# Changing a nanobody's side chains against a helix-turn-helix protein

The target is a helix-turn-helix motif from Nitrosomonas.

Target sequence: MEKITDSSGNIFTDLGFNPEQSAIYTLRAELMSNLRKTIRERKWTQEEAAKVLNIGQSRVSDLMRGKWEKFSLDMLITLAIRVGKRIGITVV

Starting nanobody, numbered sequentially along the chain: EVQLVESGGGLVQAGGSLRLSCAASGSSVSENFVGWYRQAPGKQRVVVASIESIGTTYYSNSVKGRFTISRDNAKNTVYLQMNSLKPEDTAVYYCWLIPPSLAAYWGQGTQVTVSS

Co-folded model of the target and the binder:
Amino acid sequence: MEKITDSSGNIFTDLGFNPEQSAIYTLRAELMSNLRKTIRERKWTQEEAAKVLNIGQSRVSDLMRGKWEKFSLDMLITLAIRVGKRIGITVV
Amino acid sequence: EVQLVESGGGLVQAGGSLRLSCAASGSSVSENFVGWYRQAPGKQRVVVASIESIGTTYYSNSVKGRFTISRDNAKNTVYLQMNSLKPEDTAVYYCWLIPPSLAAYWGQGTQVTVSS
């Protein structure tokens, strides 16, 4: 009873969220994952990351623990840009 | 290991109310994304309510204004207050929890039957 990956490969859709909400949650989770990976690759301490991201150290702790639901999509995009990422949107 | 146990289901007349409970162990309801989905026979799962760790709530259009999600962090328990129940609310209701690893956990479910 841990992880399901049966029909769509998207946990939010599989759980029964509507398509609109599933898309938003998925983007938030994906941006969070990318941010965590970037911070780890840059080998920043949490204090160093806090300065680069211009957020409190407790917020960096939340970010590194993967608490994506504490960060809005707007905030995640902002943080991504602060670490030097470019954000593009592809509509398919 | 995360375990979720739902209770509070039963048979109720249309217009009535029920409160579902979900007791969690192995993970904190206050620190994770938690909610409820329901599934009627032959139908797909539908999330009816959720609450983010910081308190932001979501309700499906079919239950908005009638259902309220809440939690008691001291008891590590999630609640679903269901008011103005309709026959279409008849389903098995499952509490779920999503930790940062994005693995979903849910319990055995509790049956809610709304008679007309």
């Amino acid at each position: 009873m841990e992880k399901i990956t049966d029909s769509s490969g998207n946990i939010f859709t599989d759980l029964g969220f509507n398509p609109e909400q599933s898309a938003i949650y998925t983007l938030r989770a994906e941006l969070m994952s990318n941010l965590r990976k970037t911070i780890r690759e840059r080998k920043w301490t949490q204090e160093e990351a806090a300065k680069v991201l211009n957020i409190g150290q407790s917020r960096v702790s939340d970010l590194m623990r993967g608490k994506w639901e504490k960060f809005s999509l707007d905030m995640l995009i902002t943080l991504a840009i602060r670490v030097g990422k470019r954000i593009g949107i592809t509509v398919v | 290991e995360v375990q979720l146990v739902e209770s509070g289901g039963g048979l109720v007349q249309a217009g009535g109310s029920l409160r579902l409970s979900c007791a969690a162990s192995g993970s904190s309801v206050s620190e994770n994304f938690v909610g409820w989905y329901r599934q009627a026979p032959g139908k797909q799962r539908v999330v009816v309510a959720s609450i983010e760790s910081i308190g932001t709530t979501y309700y499906s259009n079919s239950v908005k204004g009638r259902f309220t999600i809440s939690r008691d962090n001291a008891k590590n328990t999630v609640y679903l207050q269901m008011n103005s129940l309709k026959p279409e609310d008849t389903a098995v209701y499952y509490c779920w929890l999503i930790p940062p690893s994005l693995a979903a956990y849910w319990g055995q479910g509790t049956q809610v039957t709304v008679s007309s």

Every structure and effect on binding described here comes from computational prediction, and none has been measured.

## 1. Positions 33 and 99

What happens with methionine in place of the binder's Phe33 and threonine in place of Pro99? Phe33, in CDR1, rests against target Phe12, Phe17, Tyr25 and Trp68, while Pro99, in CDR3, has no lasting contact.

Predicted binding is about the same, so the starting design remains the incumbent. Methionine keeps target Tyr25 and Trp68, and threonine grazes Trp68, suggesting that position 33 can do without a ring.

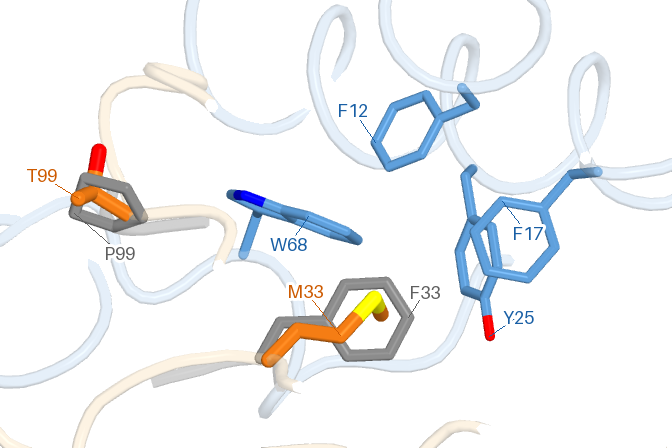
Methionine at 33 and threonine at 99 with target Phe12, Phe17, Tyr25 and Trp68, showing old side chains gray, new ones orange and target residues blue. Here and below, any dashes link polar atoms that lie close in one sampled model; the text goes by what most predictions agree on, which may be fewer bonds.

## 2. Position 33

How does tyrosine in place of Phe33 fare among those same target aromatics?

It is predicted to impair binding. Tyrosine hydrogen-bonds to target Tyr25 but loses Phe12, so the new bond may not repay the cost of fitting a hydroxyl into this greasy patch.

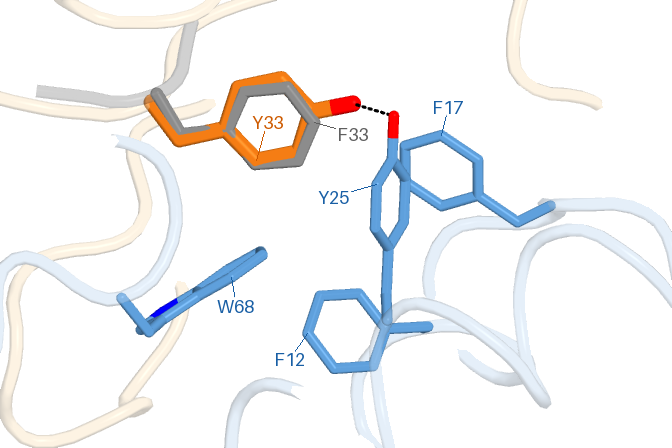
Tyrosine at 33 with target Phe12, Phe17, Tyr25 and Trp68.

## 3. Positions 29, 33 and 104

What about methionine in place of Phe33, now with leucine in place of Val29 and valine in place of Ala104? Phe33 faces the aromatic patch, Val29 has no stable contact, and Ala104 in CDR3 meets target Ile11.

This variant is expected to be a stronger binder and becomes the incumbent. Met33 meets target Tyr25 and Trp68, while Leu29 stays uninvolved. Target Ile11 now touches binder Ile98 and Leu102 as well as Val104. Fuller hydrophobic packing there could explain the gain, though no change is isolated.

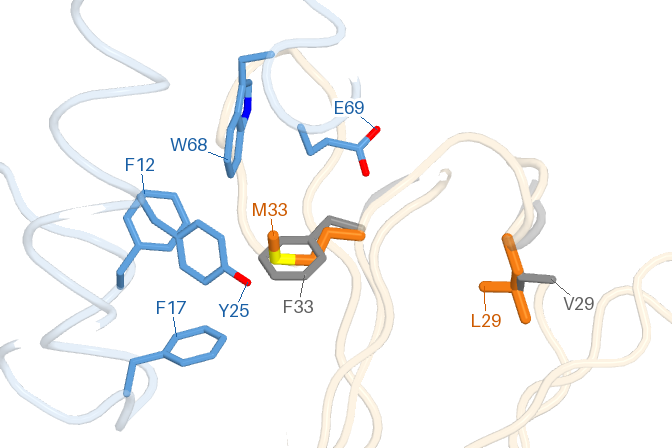
Methionine at 33 and leucine at 29, with target Tyr25 and Trp68.

## 4. Positions 33, 103 and 104

What follows from lysine in place of Met33, methionine in place of Ala103 and leucine in place of Val104? Met33 lies on target Tyr25 and Trp68, Val104 lies on target Ile11, and Ala103 has no regular partner.

Binding is predicted to be severely impaired, and no reliable arrangement of the complex emerges. Burying lysine's charge among aromatics is one plausible cause.

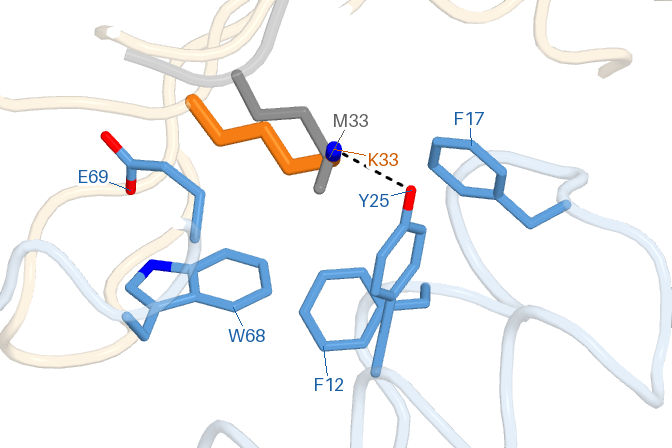
Lysine at 33 with target Tyr25, Trp68 and Glu69.

## 5. Positions 54, 103 and 104

How about aspartate in place of Ile54, serine in place of Ala103 and alanine in place of Val104? Ile54 in CDR2 leans on target Lys70 and Val104 on target Ile11, while Ala103 stays clear.

The result is expected to be a weaker binder, with an uncertain placement. Both contacting positions give up hydrophobic surface, which may outweigh any attraction between aspartate and lysine.

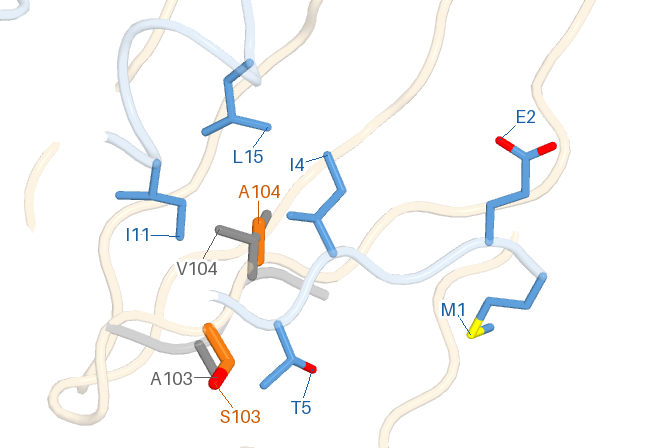
Alanine at 104 and serine at 103, with target Ile11 and Leu15.

## 6. Positions 50 and 54

What do asparagine in place of Ser50 and leucine in place of Ile54 do? These CDR2 positions touch target Phe17 and Lys70, respectively.

The pair is predicted to improve binding and is carried forward. Both contacts survive, and Asn50 adds a hydrogen bond to target Tyr25. Binder Glu31 also gains a salt bridge to target Lys70, and Val104 reaches target Leu15. Asparagine's longer polar reach may help, but leucine could share the credit.

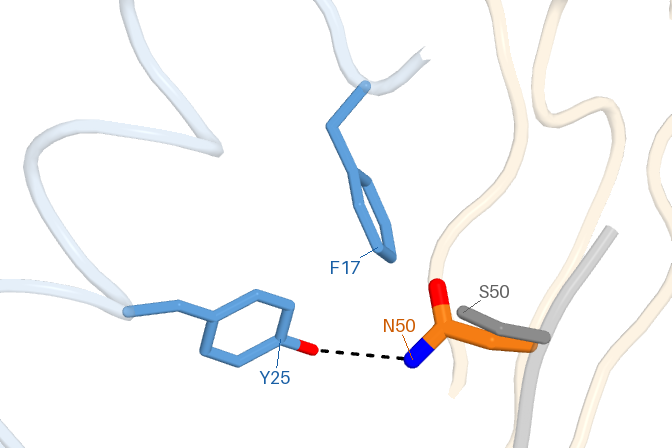
Asparagine at 50 with target Phe17 and Tyr25.

## 7. Positions 53 and 54

How does CDR2 respond to isoleucine in place of Ser53 and histidine in place of Leu54? Both old residues touch target Lys70, and Ser53 hydrogen-bonds to target Glu69.

A much weaker binder is expected. The new residues still reach Lys70, but Ile53 merely rests against Glu69, and binder Glu31 loses its bridge to Lys70. Greasy contact probably cannot replace those polar links.

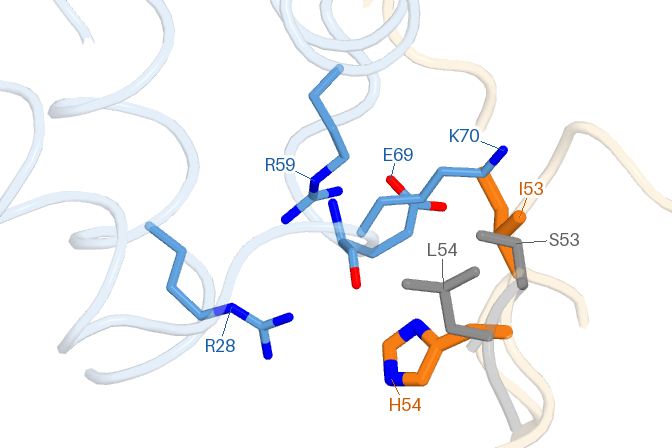
Isoleucine at 53 and histidine at 54, with target Glu69 and Lys70.

## 8. Positions 58 and 102

What comes of glutamate in place of Tyr58 and isoleucine in place of Leu102? Tyr58 in CDR2 covers target Phe17 and Gln21 and hydrogen-bonds to Asn18. Binder Leu102 in CDR3 touches target Ile11 and Trp68.

These changes are predicted to impair binding sharply, leaving no dependable structure. Trading a broad ring for a charge beside target Phe17 may be costly.

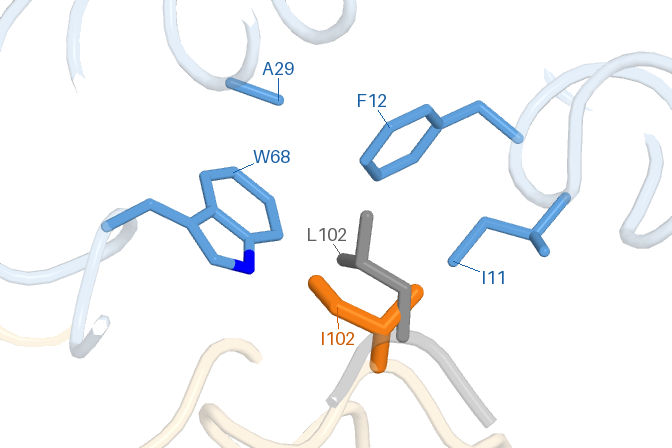
Isoleucine at 102 with target Ile11 and Trp68.

## 9. Positions 32, 52 and 53

What if the binder has glutamine in place of Asn32, lysine in place of Glu52 and glutamate in place of Ser53? Glu52 hydrogen-bonds to target Tyr25 and forms a salt bridge with Arg28. It also sits near the like-charged target Glu69, which Asn32 brushes and Ser53 hydrogen-bonds to.

This is expected to be a far weaker binder. Its contacts cannot be trusted, but repulsion seems likely: lysine would face target Arg28, and the new glutamate target Glu69.

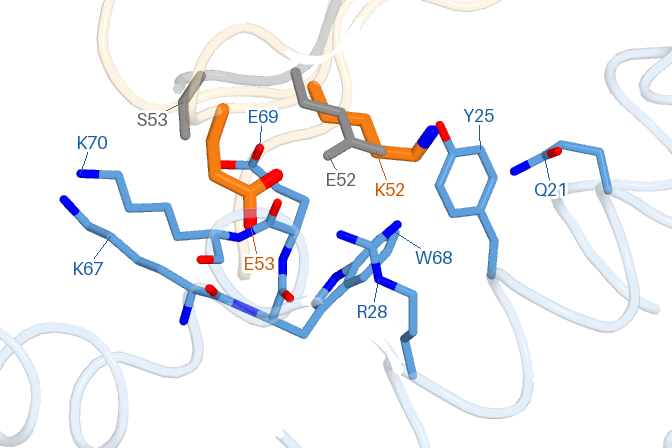
Glutamate at 53 and lysine at 52, overlaid on the incumbent's pose, with target Arg28 and Glu69.

## 10. Positions 31, 33 and 58

What is the effect of alanine in place of both Glu31 and Met33, plus leucine in place of Tyr58? Glu31 pairs with target Lys67 and Lys70, Met33 meets target Tyr25, Trp68 and Glu69, and Tyr58 meets target Phe17, Asn18 and Gln21.

Together they are predicted to impair binding greatly, and the binder finds no convincing position. Removing a charge and shrinking two packing residues probably strips away too much.

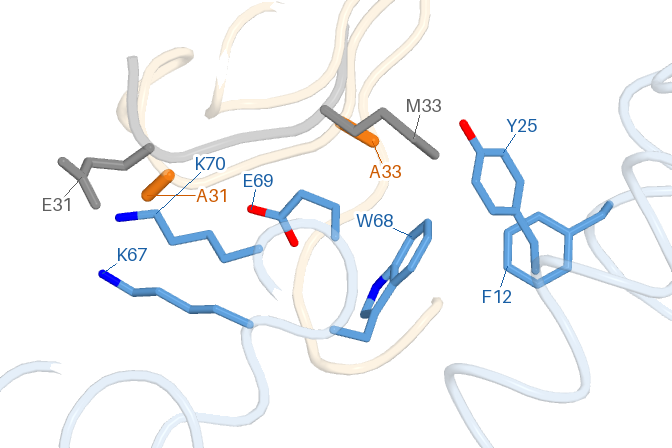
Alanines at 31 and 33, with target Tyr25, Lys67, Trp68 and Lys70.

## 11. Positions 52 and 58

How do aspartate in place of Glu52 and glutamine in place of Tyr58 compare? Glu52 holds target Tyr25 and Arg28, while Tyr58 spans target Phe17, Asn18 and Gln21.

The variant is expected to be a much weaker binder, with unresolved geometry. Aspartate keeps the charge but may fall short of Arg28, and glutamine lacks the ring's flat surface.

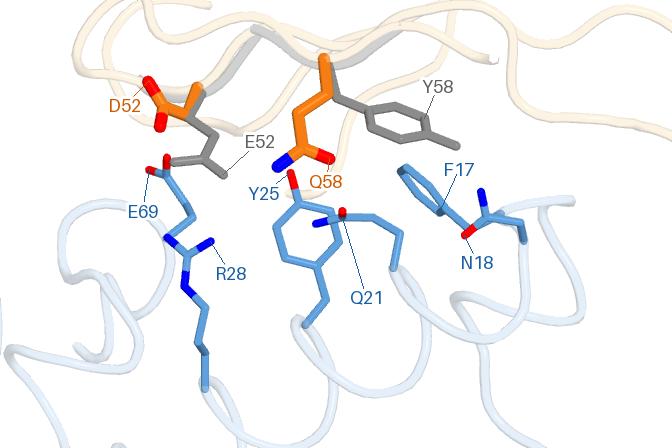
Aspartate at 52 and glutamine at 58, overlaid on the incumbent's pose, with target Gln21, Tyr25 and Arg28.

## 12. Positions 33, 58 and 100

What about phenylalanine in place of Met33, methionine in place of Tyr58 and serine in place of Pro100? Met33 sits on the aromatic patch, Tyr58 on target Phe17 and Gln21, and Pro100 in CDR3 on target Gly66 and Lys67.

The combination is predicted to impair binding heavily. Phe33 reaches target Phe17, Tyr25 and Trp68, and Ser100 hydrogen-bonds to the backbone of target Arg65, but Met58 only skims target Gln21 and Tyr25. Lost packing at 58 and a floppier CDR3 could both contribute.

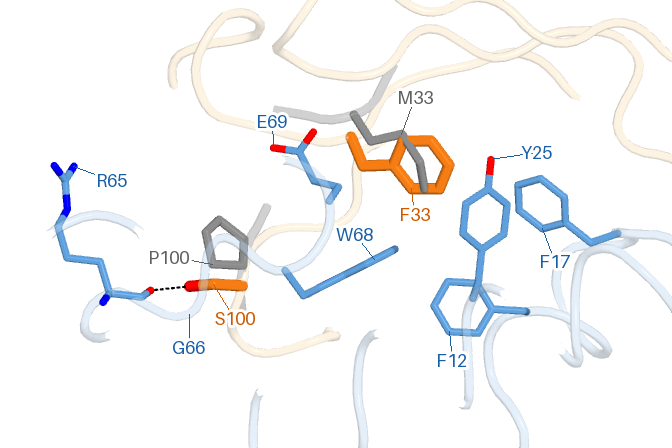
Phenylalanine at 33 and serine at 100, with target Tyr25, Arg65, Gly66 and Trp68.

## 13. Positions 52 and 58

What if aspartate in place of Glu52 comes with leucine in place of Tyr58? The old residues' target partners again include Tyr25 and Arg28 for the first, and Phe17 and Gln21 for the second.

A far weaker binder is expected, with no trustworthy placement. A hydrophobic residue at 58 does not rescue the variant, though either change could be responsible.

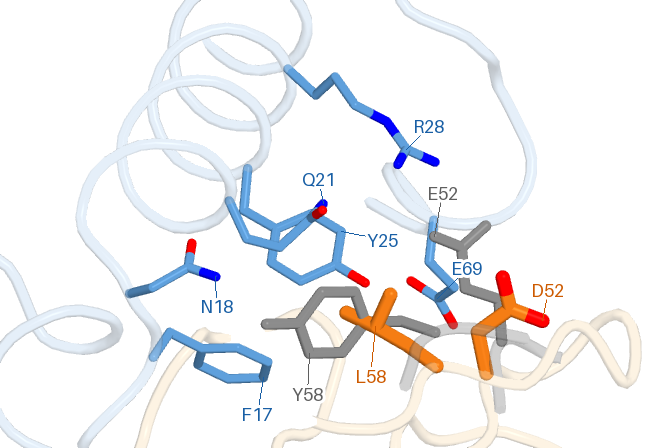
Leucine at 58 and aspartate at 52, with target Phe17, Gln21 and Arg28.

## 14. Position 33

What does leucine in place of Met33 do alone? Methionine touches target Tyr25, Trp68 and Glu69.

The change is predicted to improve binding, giving a new incumbent. Leucine keeps only Tyr25 and Trp68, and binder Glu31 loses its bridge to target Lys70, so the contacts do not explain the gain. Perhaps the less flexible leucine settles against the rings at lower cost.

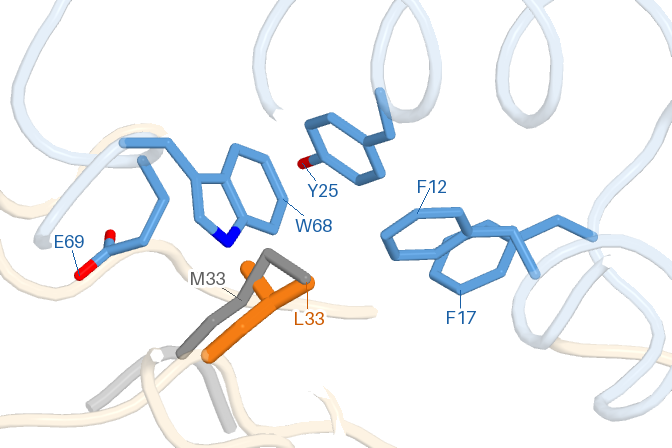
Leucine at 33 with target Tyr25, Trp68 and Glu69.

## 15. Positions 32 and 100

How do arginine in place of Asn32 and serine in place of Pro100 fare? Asn32 lightly touches target Glu69, and Pro100 lies against target Gly66 and Lys67.

They are predicted to impair binding severely. Arg32 only brushes Glu69, while binder Ser53 loses its hydrogen bonds to that residue. Ser100 keeps target Gly66 and bonds to the backbone of Arg65, apparently too little to offset those losses and the missing proline ring.

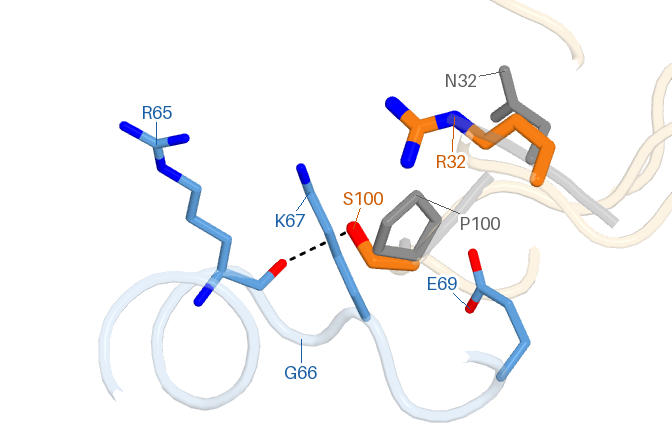
Serine at 100 and arginine at 32, with target Arg65, Gly66, Lys67 and Glu69.

## 16. Position 50

What happens with tyrosine in place of Asn50, which touches target Phe17 and hydrogen-bonds to Tyr25?

This single change is expected to make a much weaker binder. Yet tyrosine packs against target Phe17 and Tyr25 and hydrogen-bonds to Gln21 and Tyr25, so its contacts offer no explanation. Framework Val47 loses touch with target Leu15, hinting that the bulky ring shifts the surrounding fit.

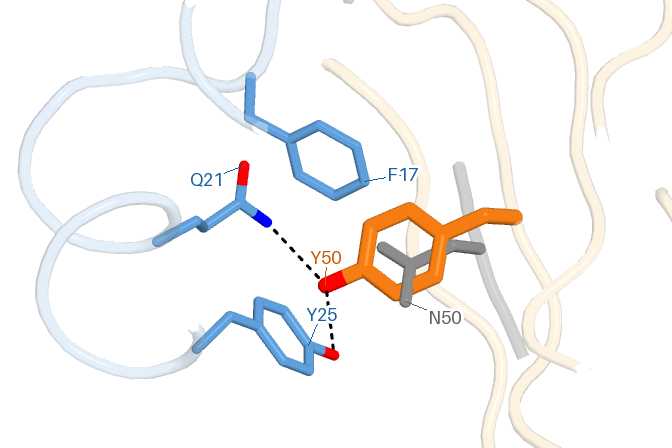
Tyrosine at 50 with target Phe17, Gln21 and Tyr25.

## 17. Positions 58, 101 and 104

What follows from threonine in place of Tyr58 and isoleucine in place of both Ser101 and Val104? Tyr58 now rests on target Gln21 and Tyr25, Val104 rests on target Ile11 and Leu15, and Ser101 has no consistent partner.

Binding is predicted to be greatly impaired. Ile104 keeps valine's partners and Ile101 remains unengaged, while Thr58 scarcely reaches the target. The missing ring is the likeliest cause, though it is not isolated.

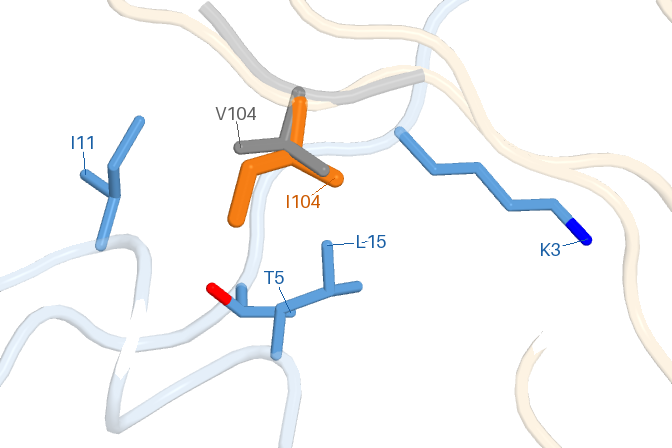
Isoleucine at 104 with target Ile11 and Leu15.

## 18. Positions 33 and 54

How about glutamate in place of Leu33 and tyrosine in place of Leu54? The first leucine meets target Tyr25 and Trp68, the second target Lys70.

The variant is expected to be a far weaker binder and yields no credible complex. As with lysine earlier, a charge at 33 may suit the aromatic patch poorly, although tyrosine's bulk could also matter.

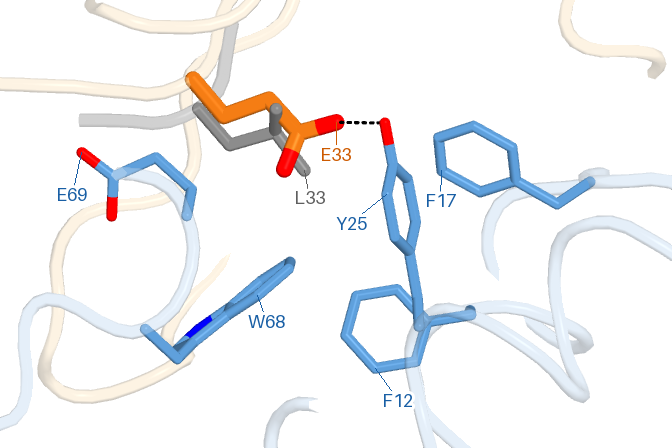
Glutamate at 33 with target Tyr25, Trp68 and Glu69.

## 19. Positions 53, 54 and 102

What comes of glutamine in place of Ser53, glutamate in place of Leu54 and methionine in place of Leu102? Ser53 hydrogen-bonds to target Glu69, Leu54 touches target Lys70, and Leu102 meets target Ile11 and Trp68.

The changes are predicted to impair binding strongly. Met102 adds target Phe12, but Gln53 trades the hydrogen bonds for contact with target Lys70, which Glu54 hardly reaches. The damage probably lies in CDR2.

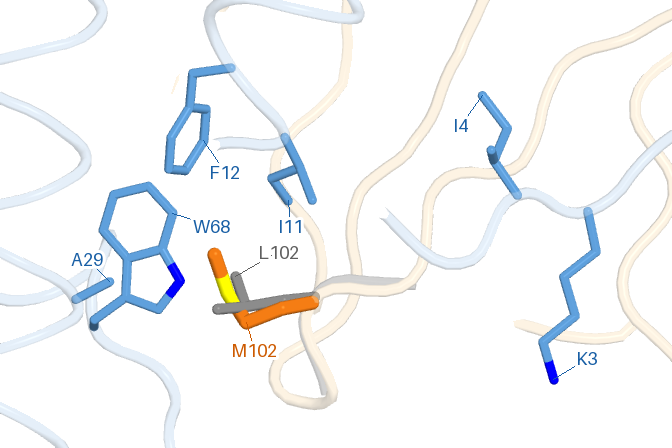
Methionine at 102 with target Ile11, Phe12 and Trp68.

## What this target wants

The best design is variant 14, carrying Leu29, Leu33, Asn50, Leu54 and Val104. It is expected to be a far stronger binder than the starting nanobody, with moderate confidence in its modelled interface.

Final sequence: EVQLVESGGGLVQAGGSLRLSCAASGSSLSENLVGWYRQAPGKQRVVVANIESLGTTYYSNSVKGRFTISRDNAKNTVYLQMNSLKPEDTAVYYCWLIPPSLAVYWGQGTQVTVSS

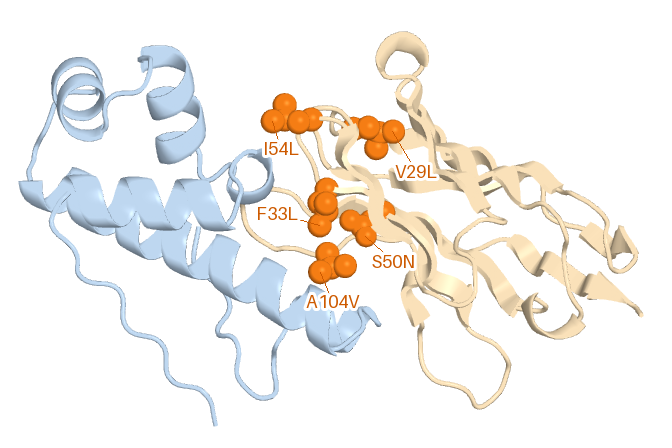
The final complex, with the target pale blue, the binder pale orange and side chains that differ from the start as orange spheres.

The predictions favor a hydrophobic center, with leucine at binder position 33 against target Tyr25 and Trp68. In CDR3, Trp96, Ile98, Leu102 and Val104 cover target Ile11, Phe12, Leu15 and Phe17. Framework Tyr37, Arg45 and Val47, never varied, gather around target Leu15.

Around that center, they favor closely fitted polar partners: binder Glu31 for target Lys67, Asn50 for target Tyr25, Glu52 for target Arg28 and Ser53 for target Glu69. Binder Leu54, Tyr58 and Pro100 supply further packing.

They disfavor tyrosine at 33 or 50, each tested alone, even though it adds hydrogen bonding. Variants that put a charge at 33 or 54, or replace Glu52, Ser53, Tyr58 or Pro100, are also all expected to be weaker binders, but those warnings rest on combined changes.